Substitutions in an antibody Fv against a DUF3263 domain-containing protein

The target was a DUF3263 domain-containing protein: MLTDRDIHMLDFERRWWRDPSAKREAIRSEFGVSPVRYFQQLNNLISQPDALDYDPVLVRMLLRRRDG

The starting Fv, with each chain numbered sequentially and its residues prefixed H: or L:, was: VH: EVQLQQSGTVLARPGASVKMSCEASGYISTYFIMHWVKQRPGQGLEWIGAILRKNGQKSYIQKFKGKAKLTAVTSTTSVYMELSSLTNEDSAVYYCTLLDFPDYSQYWGQGTLVTVSA VL: EIVLTQSPVTLSVTPGDSVSLSCRASRDVGNGLHWFQQTSHESPRLLIKYGSILASGIPSRFSGSGSGTDFTLSINSVETEDFGMYFCQQHYQNPYTFGGGTKLEIK

A model of the two together, with the target as the first chain:
């Protein structure tokens, strides 16, 4: 089962982010980690079957961006 | 603001089942995880399990697997917990609780008292 | 399952004393540990979130510190309304286990 933090990360990625630096600052404030660590955690999250079940459109899009 | 309203007190006999509800109202994001917590009189808090309302993903602590069953109705904000094969050990207050983001606000229901007696 | 061990089990103090309560996790939980107060038969009240962040409406005499496995809740100058039960809970991974609690009581 996904954690509350996992749901928060996926919902955060669903938001409309126009400015990359604004996104990085929001990562630090909302998740308390560096952007590098956040994306490592996100990469692990989107590989989980439970993440795909939660939001298949978002997760497939994020997997395509990572792989290629 | 979120409010969690739980169903009323239950008096039950050993061996029976009980189903209790938790309804979320007020400002609610589209999807949430509802958690359930047990507290026996004069004792600590035990996490029972949780259900993700969107897709029914659920998790139970090992002690409550087979004892508790969590369900959700996708057309409402209601979540249910059923306790089966009741014993005196199940006499407790049961809370529902949720965590709302990004404010990190945590909301608790008022509790449902379950009393199991012959 | 992550076990949270709270100490002491009971702490007897006089109003005005400053105290610290310990919560130790059996595994690294990052900052995913939270503190709750329960002073009656009412629902628990969130005091400290993510190890050190004061929850909304909570007096500044409460503070939290620690990360990973060792966490501390501190109360500077205990007031009469502070007596009751204190629980830690981890939200790092399912199942979201609680500590056994610390009772803060008047001496």
């Amino acid at each position: 089962m996904l954690t509350d933090r996992d749901i928060h990360m996926l919902d955060f990625e669903r938001r409309w982010w126009r400015d990359p630096s604004a996104k990085r600052e929001a990562i630090r404030s909302e998740f308390g980690v560096s952007p590098v660590r956040y994306f490592q955690q996100l990469n692990n999250l989107i590989s989980q079957p439970d993440a795909l079940d939660y939001d298949p459109v978002l997760v497939r899009m994020l997997l395509r961006r990572r792989d290629g | 603001e979120v409010q969690l309203q739980q169903s009323g007190t239950v008096l039950a006999r050993p061996g029976a089942s009980v189903k209790m509800s938790c309804e979320a109202s007020g400002y609610i994001s589209t999807y949430f995880i509802m958690h359930w917590v047990k507290q026996r009189p004069g004792q600590g808090l035990e996490w029972i399990g949780a259900i993700l309302r969107k897709n029914g993903q659920k998790s139970y602590i090992q002690k409550f697997k087979g004892k508790a069953k969590l369900t959700a109705v996708t057309s409402t904000t209601s979540v249910y917990m059923e306790l089966s094969s009741l014993t005196n050990e199940d006499s407790a207050v049961y809370y529902c609780t949720l965590l709302d983001f990004p404010d990190y606000s945590q909301y608790w229901g008022q509790g449902t008292l379950v009393t199991v007696s012959a | 399952e992550i076990v949270l061990t709270q100490s002491p089990v009971t702490l007897s103090v006089t109003p005005g004393d400053s105290v610290s309560l310990s919560c130790r996790a059996s595994r690294d939980v990052g900052n995913g540990l939270h503190w709750f107060q329960q002073t009656s038969h009412e629902s628990p009240r969130l005091l400290i979130k993510y190890g050190s962040i004061l929850a909304s409406g909570i007096p500044s005499r409460f503070s939290g510190s620690g990360s990973g496995t060792d966490f501390t809740l501190s109360i500077n100058s205990v007031e009469t309304e502070d007596f009751g039960m204190y629980f830690c809970q981890q939200h790092y991974q399912n199942p979201y286990t609680f500590g056994g609690g610390t009772k803060l009581e008047i001496k």

Nothing was tested at the bench, so every structure and binding effect here is a model's prediction.

Here's what H:I33L, in CDR-H1, did to this binder: it lowered predicted affinity sharply. H:Ile33 had rested against target Met1, Asp4 and Ile7. The leucine variant could not be placed reliably on the target, so its contacts are unknown. Leucine is similarly hydrophobic but branches farther from the backbone, which may have spoiled the fit. The starting design was kept.

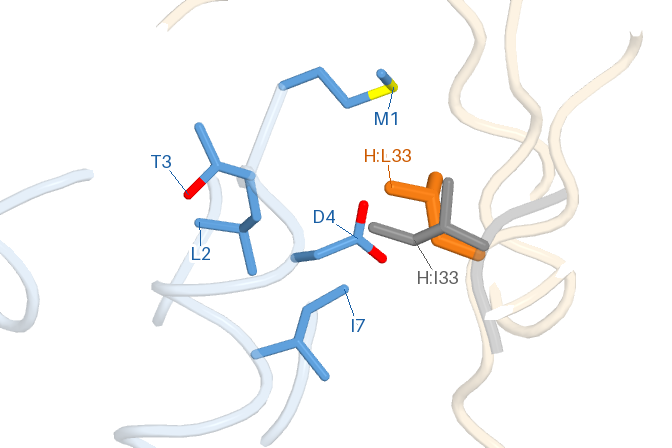
H:I33L is shown with target Met1, Leu2, Thr3, Asp4 and Ile7, with the old side chain gray, the new one orange and the target residues blue. Only one of the repeated predictions is pictured each time, with dashes for its possible hydrogen bonds; the description keeps to bonds found in a majority of the models.

The H:Y31R variant, also in CDR-H1, was built from the starting design and was predicted to be much the stronger binder. The tyrosine had only grazed target Tyr54, whereas arginine lay against both Tyr54 and Arg14. Elsewhere, H:Ile33 picked up target Thr3 and L:Tyr50 picked up target Phe31. A closer overall fit may have helped, but charge did not obviously explain the gain, since the two arginines would tend to repel. This became the best design so far.

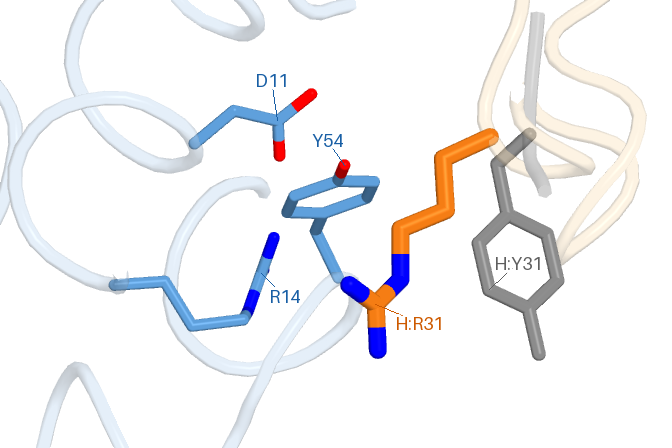
H:Y31R is shown with target Asp11, Arg14 and Tyr54.

Predicted affinity after H:L99M in CDR-H3 and L:G30D in CDR-L1 stood above that of the best design so far. H:Met99 leaned on target Asp4 just as leucine had. L:Gly30 had made no lasting contact, but aspartate formed a salt bridge with target Arg37 and a hydrogen bond to Gln41, both helix residues. H:Arg31 also gained a salt bridge to target Asp11 and a hydrogen bond to Tyr54, while H:Phe101 left Asp4. The new carboxylate offered a plausible explanation, though the trial did not separate the two substitutions. Both were carried forward.

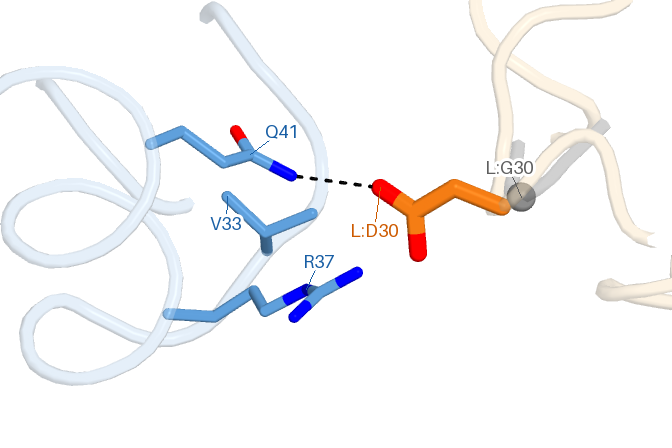
L:G30D is shown with target Val33, Arg37 and Gln41.

With H:A50G and H:Q57W in CDR-H2, the modelled grip on the target neither tightened nor loosened appreciably. Glycine gave up most of alanine's contact with target Met1. Tryptophan still covered Met1 and Asp50 and reached Asp53, but lacked glutamine's hydrogen bonds to the backbone of target Leu2 and Asp50. H:Arg31 also lost its bond to Tyr54, and H:Leu52 its contact with Ile7. The broader ring may have offset these losses. Neither substitution was kept.

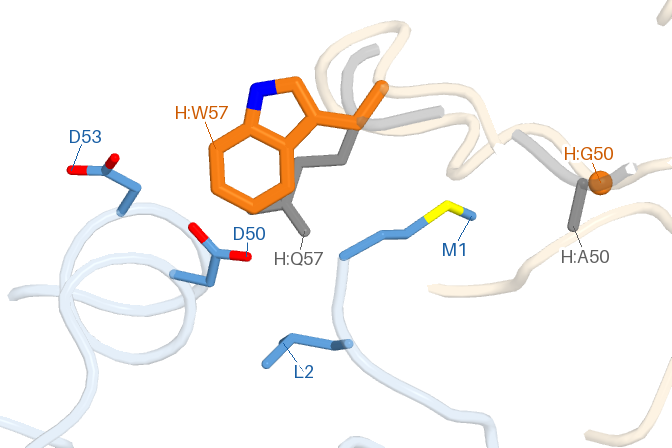
H:Q57W and H:A50G are shown with target Met1, Leu2, Asp50 and Asp53.

Once L:I53L was introduced in CDR-L2, the predicted interaction persisted essentially unaltered. Isoleucine had skimmed the target from Ser29 to Gly32, where a helix runs into a loop. Leucine settled more closely on Glu30, Phe31 and Gly32, but the added contact brought no clear benefit, and isoleucine stayed.

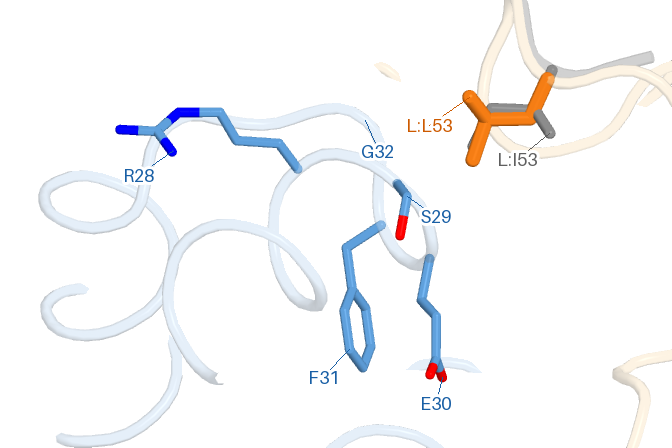
L:I53L is shown with target Arg28, Ser29, Glu30, Phe31 and Gly32.

Here's what L:I53D did at the same position: it left predicted affinity about unchanged. Aspartate only brushed target Ser29. L:Tyr50 lost its packing against target His8 and Glu30, while H:Phe101 regained Asp4. An acid serving as well as either hydrophobic residue suggested that little depended on this side chain. The substitution was dropped.

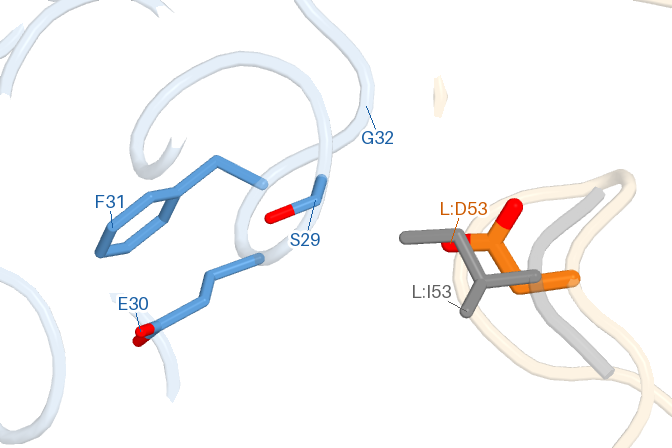
L:I53D is shown with target Ser29, Glu30, Phe31 and Gly32.

A variant with L:Y50H in CDR-L2 and L:Y96D in CDR-L3 was built from the best design so far, and was computed to be the weaker binder. L:Tyr50 had spread across target Arg5, His8, Glu30 and Phe31 and hydrogen bonded to His8. The smaller histidine kept Phe31 and bonded to the Glu30 backbone. L:Tyr96 had sat against target Thr3 and hydrogen bonded to both the backbone and side chain of Asp4, whereas aspartate simply put a negative charge beside that acid. Lost bonds and repulsion were a likely cost, but this trial alone could not divide the blame. Both tyrosines stayed.

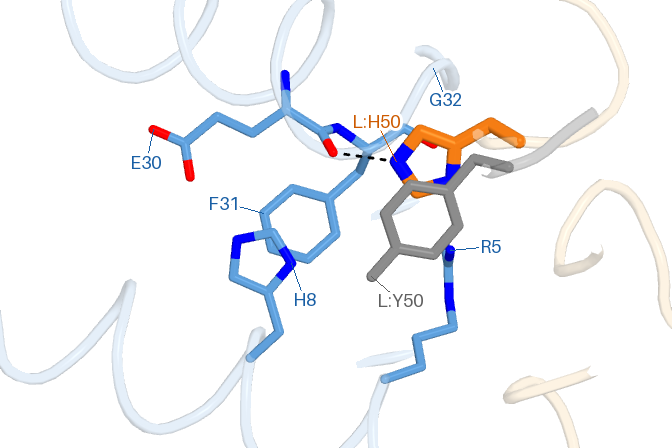
L:Y50H is shown with target Arg5, His8, Glu30, Phe31 and Gly32.

Predicted affinity after H:F101Y, in CDR-H3, stood roughly level with that of the best design so far. Phenylalanine had touched target Ile7 and Asp11, while the more polar tyrosine found no stable contact. Losing that packing at no evident cost suggested it contributed little. The substitution was not kept.

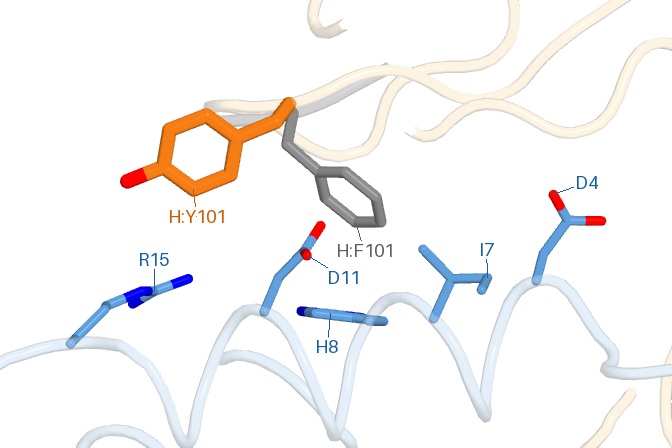
H:F101Y is shown with target Asp4, Ile7, His8, Asp11 and Arg15.

The modelled grip of the L:Y96K variant on the target loosened. A positive charge near target Asp4 might look attractive, yet lysine formed no salt bridge, lost the tyrosine's hydrogen bonds and scarcely reached Thr3. The site appeared to need a donor held in position by a rigid ring, which a flexible amine could not supply. Tyrosine was retained.

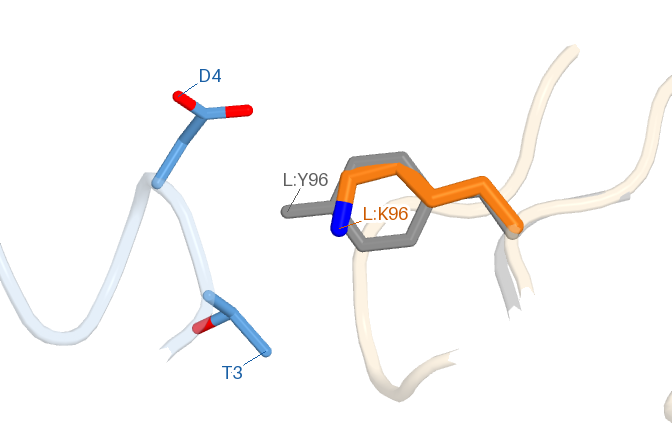
L:Y96K is shown with target Thr3 and Asp4.

Once H:I33M in CDR-H1 and H:L52F in CDR-H2 were introduced, the predicted interaction remained much as it was. Both residues kept their predecessors' target partners: Met1, Thr3, Asp4 and Ile7 for methionine, and Ile7 and Tyr54 for phenylalanine. Among the shifts elsewhere, H:Arg31 lost its salt bridge to Asp11 and its hydrogen bond to Tyr54. At least in this pairing, H:33 did not require isoleucine's branching, so flexible methionine perhaps adapted where leucine could not. Neither substitution went forward.

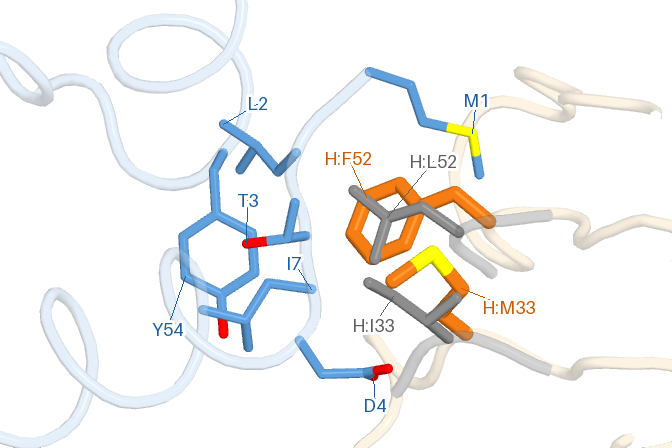
H:I33M and H:L52F are shown with target Met1, Leu2, Thr3, Asp4, Ile7 and Tyr54.

Here's what L:Y96H did to this binder: it lowered predicted affinity. Histidine lay against target Asp4 without reproducing the tyrosine's hydrogen bonds or its contact with Thr3. Asp4 also traded packing with H:Ile33 for packing with H:His35. A polar ring was evidently not enough, probably because histidine lacks the reach of the tyrosine hydroxyl. The best design so far stood.

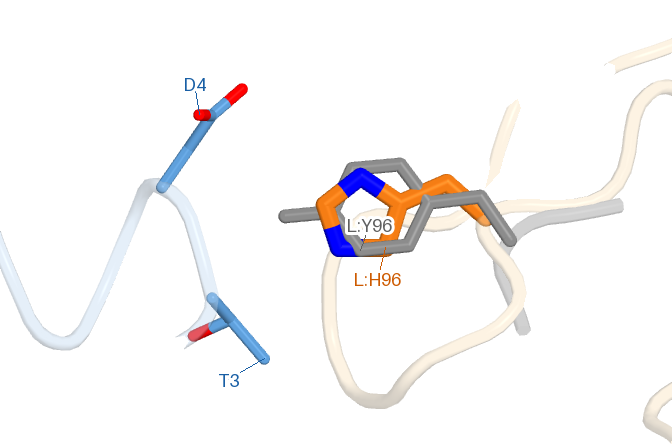
L:Y96H is shown with target Thr3 and Asp4.

The H:R31A variant was built from the best design so far, and its predicted binding was neither clearly stronger nor weaker. Alanine still touched target Tyr54. It gave up the salt bridge to Asp11 and the hydrogen bond to Tyr54, but also removed the like charge beside target Arg14. These effects may have cancelled, and the earlier gain at this position may have owed more to removing tyrosine than to adding a charge. Arginine stayed.

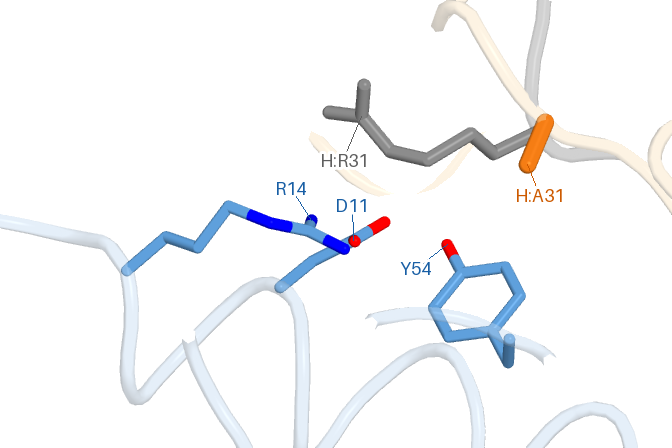
H:R31A is shown with target Asp11, Arg14 and Tyr54.

Computed affinity after H:Y104Q in CDR-H3 and L:I53R in CDR-L2 stood about level with that of the best design so far. Glutamine kept the contact with target His8 and added hydrogen bonds to it and to the Glu30 backbone. Arginine bonded to the backbone of target Ser29 and Glu30, which isoleucine had only skimmed. However, L:Tyr50 let go of His8, and L:Asn31 lost its bond to the Gly32 backbone. The new interactions seemed merely to replace old ones, and the pair was dropped.

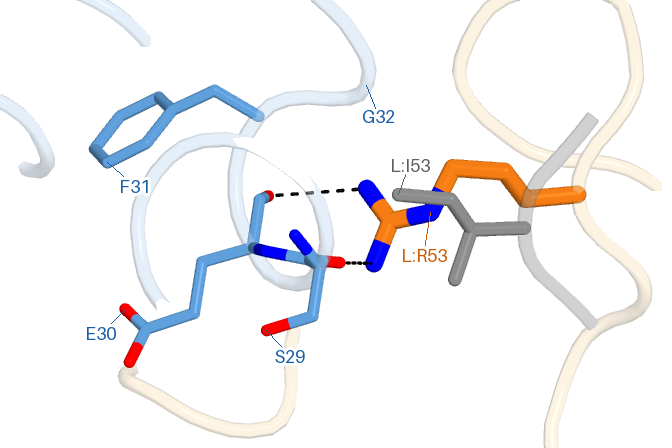
L:I53R is shown with target Ser29, Glu30, Phe31 and Gly32.

With H:K58G in CDR-H2 and L:Y50L in CDR-L2, the predicted grip neither tightened nor loosened noticeably. H:58 hardly reached target Met1 in either form. L:Leu50 kept only Phe31 from the tyrosine's broad footprint. Elsewhere, H:Gln57 swapped its bonds to the target backbone for one to the Asp50 side chain, H:Phe101 met Asp4 and H:Pro102 met Glu30. L:Tyr50 thus looked replaceable, pointing to L:Y96D as the likelier cause of the earlier paired loss. Neither substitution was kept.

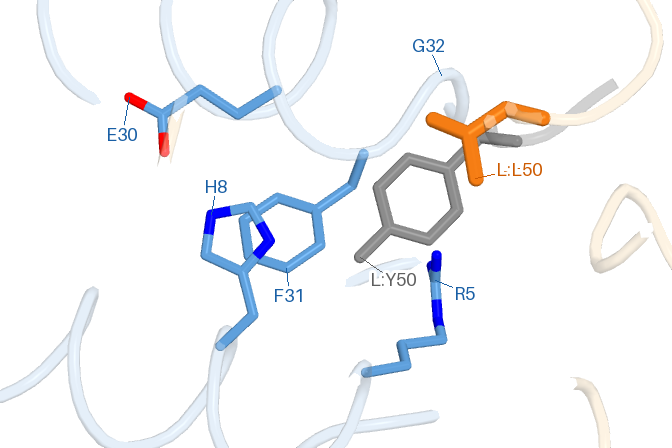
L:Y50L is shown with target Arg5, His8, Glu30, Phe31 and Gly32.

Once L:Y92N and L:N94Y were introduced in CDR-L3, the predicted interaction strengthened. L:Tyr92 had made only glancing contact with target Thr3, whereas asparagine hydrogen bonded to Arg5. L:Asn94 had bonded to the backbone of target Met1, whereas tyrosine lay along Met1, Leu2 and Thr3 and bonded to the Leu2 backbone. The heavy chain lost some packing on Met1 and Ile7, and H:Asp100 came near the like charge of target Asp11. Better coverage of the target's N-terminal stretch probably outweighed those costs, though neither substitution was tested alone. Both were carried forward.

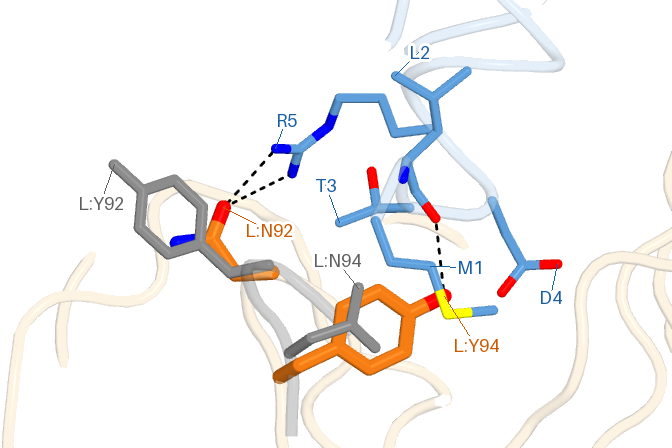
L:N94Y and L:Y92N are shown with target Met1, Leu2, Thr3, Asp4 and Arg5.

Here's what H:P102D in CDR-H3 and L:G32V in CDR-L1 did: they kept predicted affinity about the same. Proline had had no consistent partner, and aspartate only just reached target Arg15, without forming a salt bridge. Valine pressed against target Arg5, which glycine had merely grazed. Arg5 gained a salt bridge with L:Asp30 but lost its hydrogen bond to L:Asn31, while target Asp11 lost both its bond to H:Tyr104 and its unfavorable closeness to H:Asp100. The exchanges apparently balanced, and the pair was not kept.

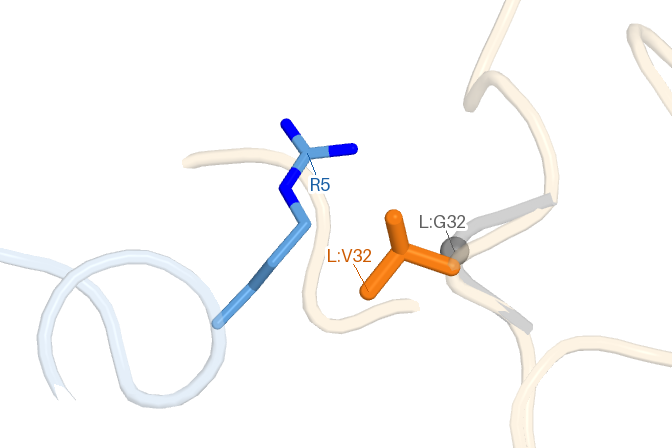
L:G32V is shown with target Arg5.

The best design overall carried H:Y31R, H:L99M, L:G30D, L:Y92N and L:N94Y. It was predicted to bind far better than the starting design, and its interface was modelled with confidence.

Its sequence was: VH: EVQLQQSGTVLARPGASVKMSCEASGYISTRFIMHWVKQRPGQGLEWIGAILRKNGQKSYIQKFKGKAKLTAVTSTTSVYMELSSLTNEDSAVYYCTLMDFPDYSQYWGQGTLVTVSA VL: EIVLTQSPVTLSVTPGDSVSLSCRASRDVDNGLHWFQQTSHESPRLLIKYGSILASGIPSRFSGSGSGTDFTLSINSVETEDFGMYFCQQHNQYPYTFGGGTKLEIK

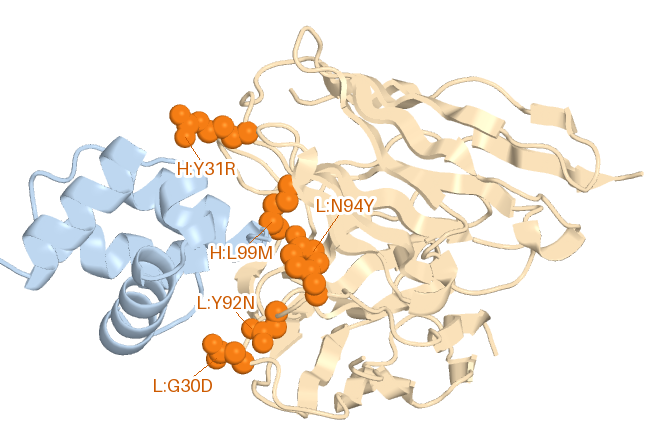
The whole final complex is shown with the target pale blue, the binder pale orange and the side chains that differ from the start as orange spheres.

Taken together, the predictions favored a binder that held the target's N-terminal stretch, from Met1 to Ile7. The clearest preference was for tyrosine at L:96, hydrogen bonding to target Asp4 alongside H:His35, with isoleucine or possibly methionine at H:33 packing nearby. An aromatic residue at L:94 over target Met1 to Thr3 was favored together with a small polar residue at L:92 facing Arg5. So was an acid at L:30 facing target Arg37 and Gln41, though it was tried only with methionine at H:99. Beside target Tyr54, either arginine or alanine suited H:31.

The choices to avoid were aspartate, lysine or histidine at L:96, leucine at H:33 and tyrosine at H:31. Positions L:53 and H:101 were tolerant, as L:50 and H:104 appeared to be in some pairings, and extra contacts around target Ser29 to Gly32 brought no clear predicted gain.